Researcher: The target is a type II toxin-antitoxin system HicB family antitoxin from Bacillota.

Target sequence: MKNNSYVYPAILSYESDGISIEFPDLPGCLPCANNIDEAIKNSKEAMALHLYDLEESNKEIPEPSSIDNIKLEKNETLLLVKVNMSLFRDDILNGKKEAPPPCTAGEDFKTVNPPHSS

Starting minibinder: SMREDIKKVTIDEVKEEIKDYPEEKQERIIKKAEELFDEEFEEAEKLGYAVVVPDALDLIEKAQ

Co-folded model of the target and the binder:
């Protein structure tokens, strides 16, 4: 589907050594950051790349969870991240950005691989 | 604040995407994008969302 904007919740977890980010609806979309500015940028880029990969692979796009169903811990913040995919796709087609790698490169959820720096 | 952090990141992305435009055009787009950011952020707050991250490319499109 072309020309769609997507909106998904992202959970930022503030930890002693940085910020971990997860999208409840996008398994494997797990960026991290050292500060809030980086977390915002990485969340948008990771979400866009993950969705682009799903689209190009003709996979079903998950429905976004309702924010009412998301429970946060005290060290967590909920961002509602919006991405305009039509403009993102144009940037890729014009050579402004490389096509995203598959988001499963070393993130295999079927194995015991903790999301730590390794 | 979180709003200020998100706005800075978003508007910086707008500036980067339009850096090749004439300076007067850049200024107009940036000013409009800041207004559009505020509208979207405030609407999300009214709906009970604490933090929305508007899309910089979408703001540029709407600002033109």
């Amino acid at each position: 589907m072309k020309n769609n904007s997507y909106v998904y919740p992202a959970i930022l977890s503030y930890e002693s050594d940085g910020i971990s980010i997860e999208f409840p609806d996008l398994p494997g979309c797990l960026p991290c950051a050292n500060n809030i500015d980086e977390a915002i940028k990485n969340s948008k880029e990771a979400m866009a790349l993950h969705l682009y990969d799903l689209e190009e692979s003709n996979k079903e796009i998950p429905e976004p969870s309702s924010i009412d169903n998301i429970k946060l811990e005290k060290n967590e913040t909920l961002l509602l991240v919006k991405v305009n995919m039509s403009l993102f796709r144009d940037d890729i087609l014009n050579g402004k950005k490389e096509a995203p790698p598959p988001c499963t490169a070393g993130e295999d959820f079927k194995t015991v691989n903790p999301p730590h720096s390794s | 604040s979180m709003r200020e952090d998100i706005k800075k990141v978003t508007i910086d992305e707008v500036k980067e995407e339009i850096k090749d435009y004439p300076e007067e055009k850049q200024e107009r787009i940036i000013k409009k994008a800041e207004e559009l950011f505020d509208e979207e952020f405030e609407e999300a707050e009214k709906l009970g969302y604490a933090v929305v991250v508007p899309d910089a490319l979408d703001l540029i499109e709407k600002a033109q």

Modeller: All structures and outcomes here are computed predictions, with no laboratory measurement behind them.

Researcher: What does D5H do in the binder's first helix?

Modeller: Predicted affinity rises, and this variant becomes the parent for further edits. Aspartate lies against target I36 but puts its negative charge near target D37. Histidine keeps the packing and hydrogen-bonds to D37, so the gain probably comes from replacing repulsion with attraction.

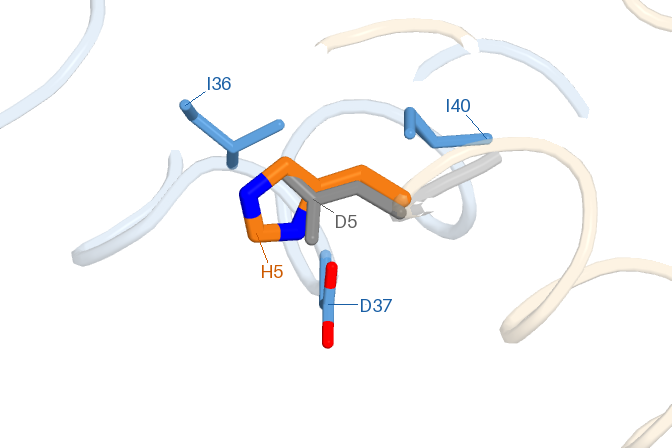
D5H beside target I36, D37 and I40, with the old side chain gray, the new one orange and target residues blue. Here and below, any dashes link polar atoms that lie close in one sampled model; the description keeps to bonds found in a majority of the models.

Researcher: And Y49I, in the binder's loop?

Modeller: Computed binding is about level, so the parent stays. Tyrosine rests against target I67 and L80, which isoleucine only grazes. The aromatic ring seems dispensable.

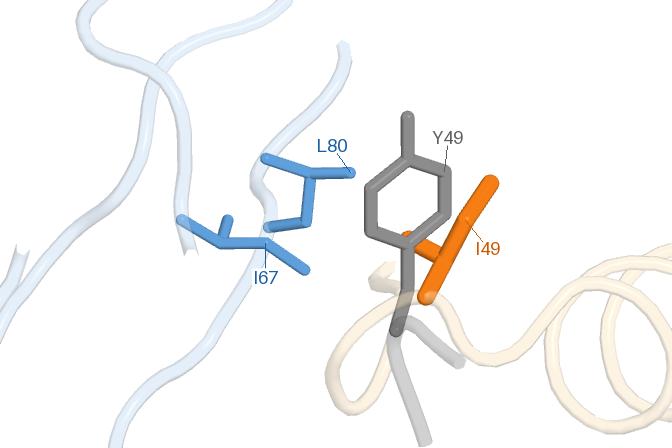
Y49I with target I67 and L80.

Researcher: What about H5Y?

Modeller: The modelled interaction gets much weaker, and histidine stays. Tyrosine still meets target I36 but loses the hydrogen bond to target D37. Its longer ring may place the polar group poorly.

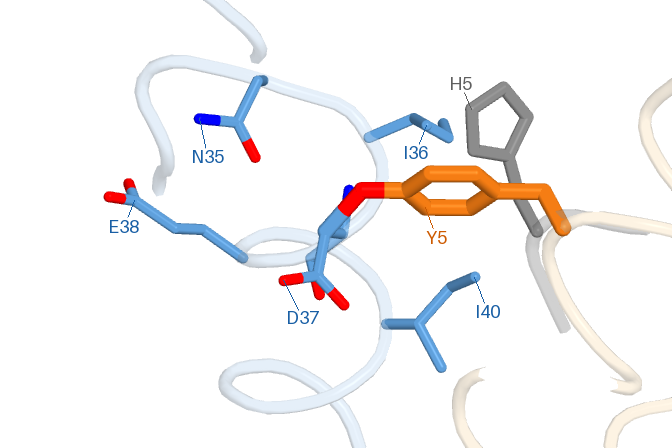
H5Y near target I36, D37 and I40.

Researcher: How does P54F/L57I fare, in the loop and third helix?

Modeller: The predicted effect is negative, so both edits are dropped. F54 makes a backbone hydrogen bond to target K44, and I57 touches target N84 as well as L87. However, target K82 loses its salt bridge with binder E40 and its packing with binder V52. Those losses may outweigh the gains, though neither edit can be blamed alone.

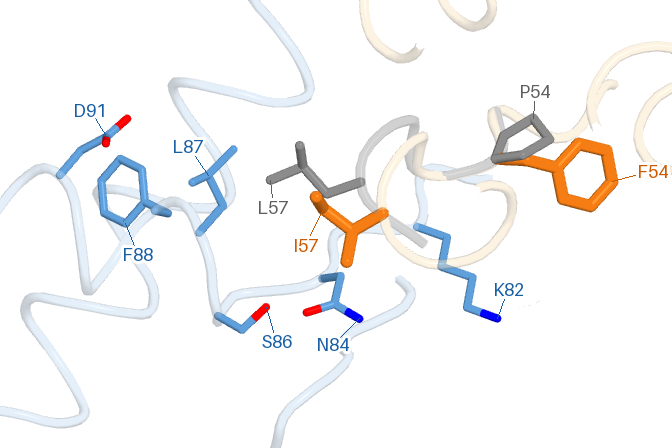
P54F/L57I with target K82, N84 and L87.

Researcher: What happens with E40M/D58L, in the second and third helices?

Modeller: Predicted affinity falls sharply, and the parent stands. In the parent, E40 pairs with target K82 and D58 hydrogen-bonds to target N84. Hydrophobic replacements would supply neither interaction, but the variant cannot be placed reliably, so that explanation is tentative.

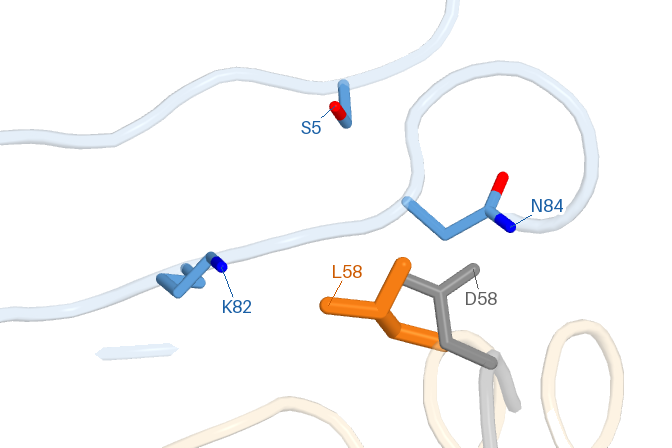
D58L with target S5, K82 and N84.

Researcher: And K8R/E61Q, in the first and third helices?

Modeller: Computed binding goes up, making this the parent. K8 hardly reaches target D37, whereas arginine forms a salt bridge with it. E61 only brushes target N84, whereas glutamine settles against target L87. Either edit, or both, could be responsible.

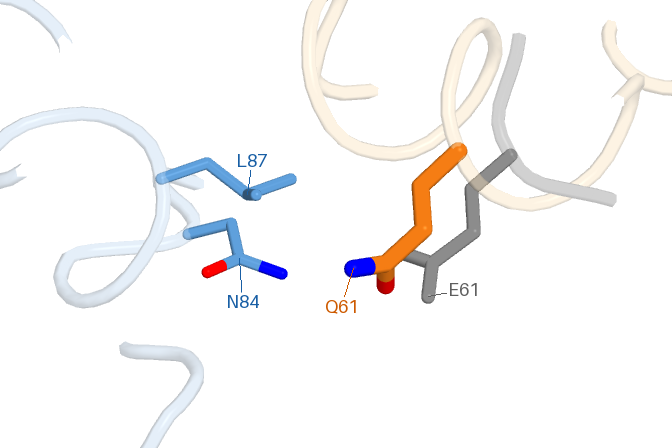
E61Q beside target N84 and L87.

Researcher: What comes of Y49L/D58E?

Modeller: The modelled interaction gets stronger, and both edits carry forward. Leucine packs against target I67, which tyrosine only skims in the outgoing parent. Glutamate keeps aspartate's hydrogen bond to target N84, and adds one to target S5, a salt bridge with target K82 and packing against target N84 and L87. Its extra methylene plausibly supplies the reach, although the two edits' contributions cannot be separated.

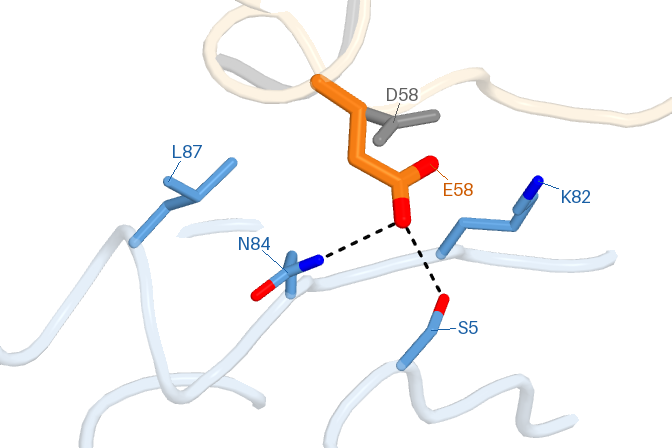
D58E among target S5, K82, N84 and L87.

Researcher: How about A50P/V52E in the loop?

Modeller: The predicted effect is strongly negative, so neither is kept. The parent's A50 lies against target L78 and L80, and its V52 lightly touches L80. The variant has no dependable binding geometry. Proline might distort the loop, or glutamate might bring charge too near a hydrophobic surface.

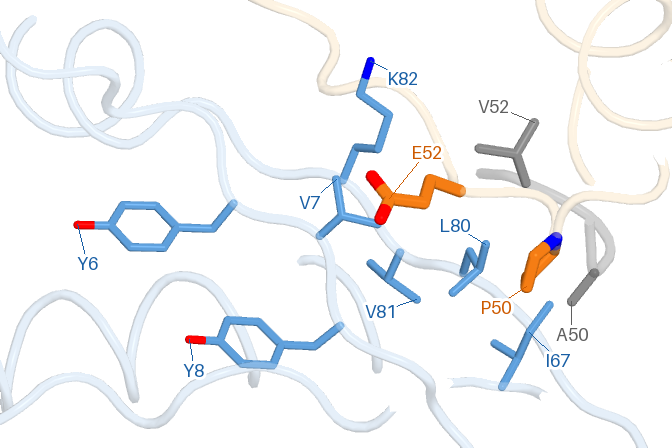
A50P/V52E overlaid on the parent's pose, near target I67, L80, V81 and K82.

Researcher: What does E40R do?

Modeller: Computed binding goes down steeply, and E40 stays. Its salt bridge with target K82 disappears, and arginine finds no lasting partner. Binder E58 also loses its hydrogen bond to target N84. This single edit suggests that an acid facing K82 matters.

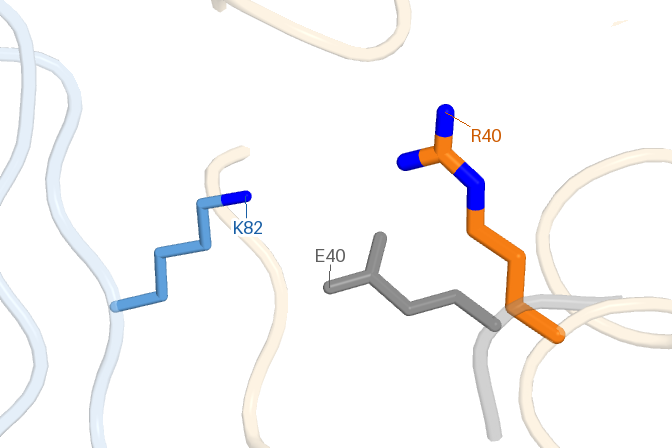
E40R with target K82.

Researcher: And V51P/E58D, in the loop and third helix?

Modeller: Predicted affinity hardly moves, leaving the parent in place. Like valine, proline contacts target L79 and shares a backbone hydrogen bond with target L80, presumably through its carbonyl, since proline lacks an amide hydrogen. Aspartate retains only the hydrogen bond to target N84. New packing by binder L49, A50 and D55 may offset that loss.

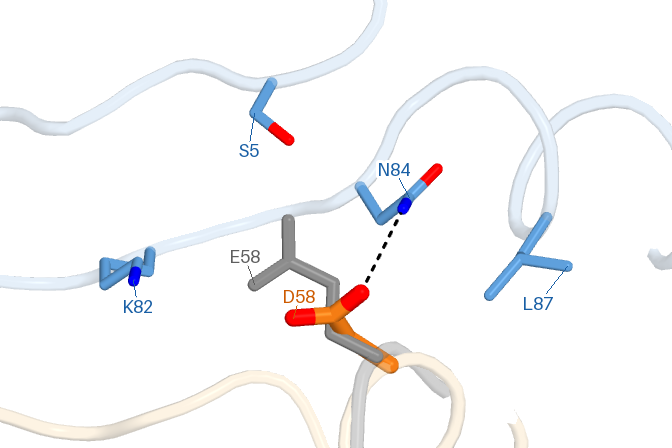
E58D with target S5, K82, N84 and L87.

Researcher: What about A44G in the second helix?

Modeller: The predicted effect is neutral, and alanine is retained. Neither residue makes a consistent contact with the target, which may explain the tolerance.

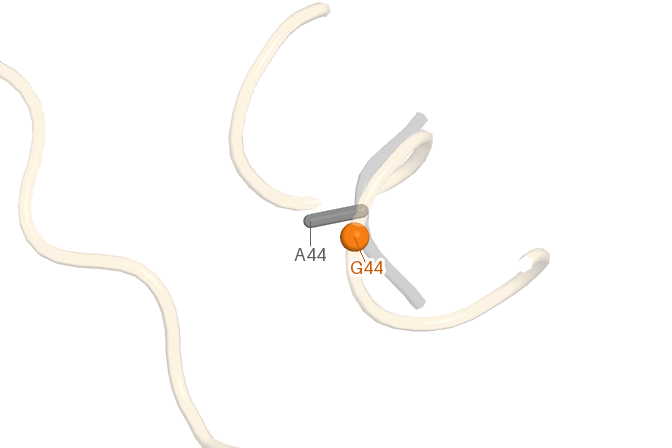
A44G, with no target residue near enough to draw.

Researcher: How does V51P/I60V turn out?

Modeller: Predicted affinity rises, giving a new parent. Proline again preserves valine's contacts with target L79 and L80, while position 60, in the third helix, has no stable target contact before or after. Binder E13, L49 and A50 gain packing against target K44, L80 and L79, respectively. The binder may seat better, but neither edit is isolated.

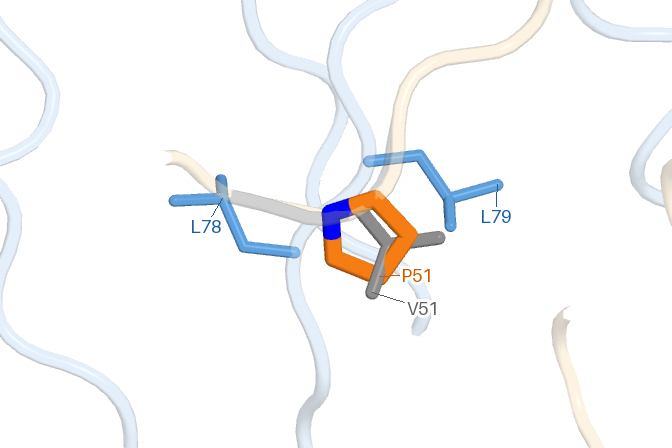
V51P beside target L78 and L79.

Researcher: What follows from R8V/E58N?

Modeller: The modelled interaction gets far weaker, so the parent is unchanged. The edits remove the charges that pair with target D37 and K82. That is a plausible cause, but the variant's placement is too uncertain to show what happens at either site.

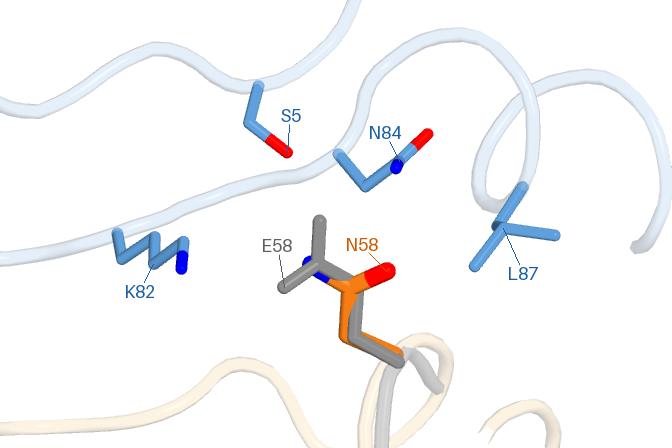
E58N superimposed on the parent's pose, with target S5, K82, N84 and L87.

Researcher: And V53L/K62R, in the loop and third helix?

Modeller: Computed binding holds roughly steady, and neither edit is adopted. Leucine keeps valine's backbone hydrogen bonds to target L80 and K82 and its packing with target I40, L79 and V81, but not K44. K62 sits near the like charge of target K82, while arginine has no persistent contact. Elsewhere, binder D55 gains a salt bridge with target K44 and some packing around target L79 is lost, so the changes may cancel.

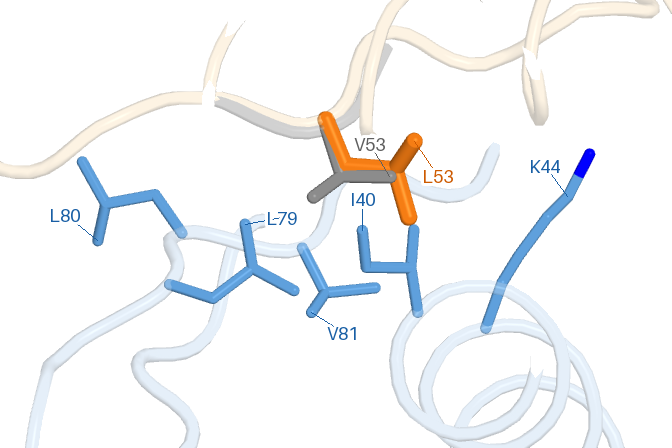
V53L among target I40, K44, L79 and V81.

Researcher: What does H5K/A50V give?

Modeller: Predicted affinity falls, and both edits are discarded. Lysine still touches target I36 but, despite its positive charge, does not replace histidine's bond to target D37. Valine covers target L78, L79 and L80 as alanine does. The missing bond echoes H5Y, though valine's bulk could also contribute.

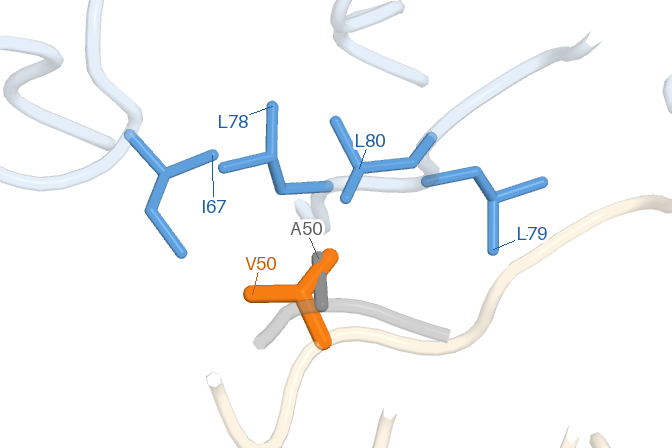
A50V near target L78, L79 and L80.

Researcher: How about M2I in the first helix?

Modeller: The modelled interaction is essentially unchanged, so methionine remains. Both side chains rest against target I36 and L79, suggesting that either hydrophobic shape serves.

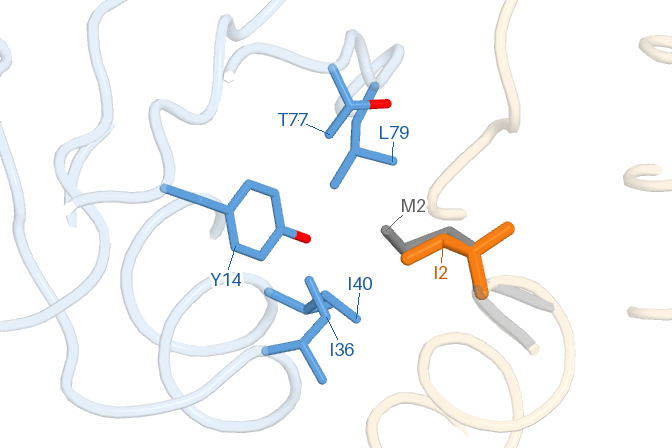
M2I with target I36, I40 and L79.

Researcher: Which design is best overall?

Modeller: The one carrying D5H/K8R/Y49L/V51P/D58E/I60V/E61Q. Its computed binding is far stronger than the starting design's, and its interface is confidently predicted.

Final sequence: SMREHIKRVTIDEVKEEIKDYPEEKQERIIKKAEELFDEEFEEAEKLGLAPVVPDALELVQKAQ

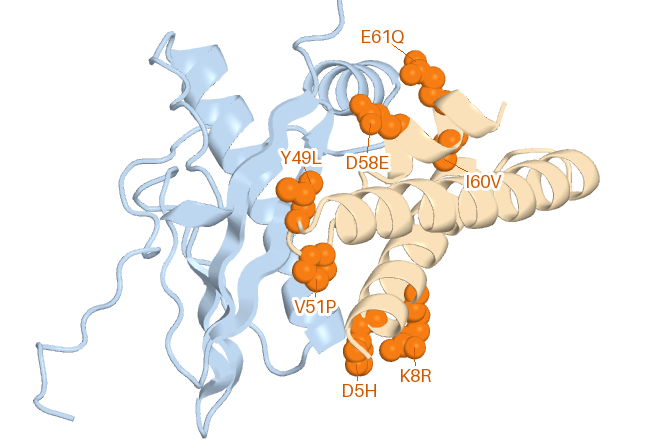
The whole final complex, with the target pale blue, the binder pale orange and side chains that differ from the start as orange spheres.

Researcher: What does this target want from a binder?

Modeller: Along the target's I36 to K44 helix, the predictions favor hydrophobic binder residues at 2, 6 and 9, with H5 and R8 engaging target D37 and E13 pairing with target K44.

Along the target's L78 to K82 strand, they favor a nonpolar binder loop: L49, a small A50, P51, V52, and valine or leucine at 53, with backbone hydrogen bonds from 51 and 53.

Around target K82 and N84, they favor acids: binder E40 and E58 both pair with K82, and binder D55 bonds to the backbone of N84. Binder L57 and Q61 cover nearby target L87.

They argue against aspartate or tyrosine at binder position 5 and arginine at 40. Less certainly, because the edits come in pairs, they discourage removing the charges at 8 and 58, or putting proline at 50, glutamate at 52 or phenylalanine at 54.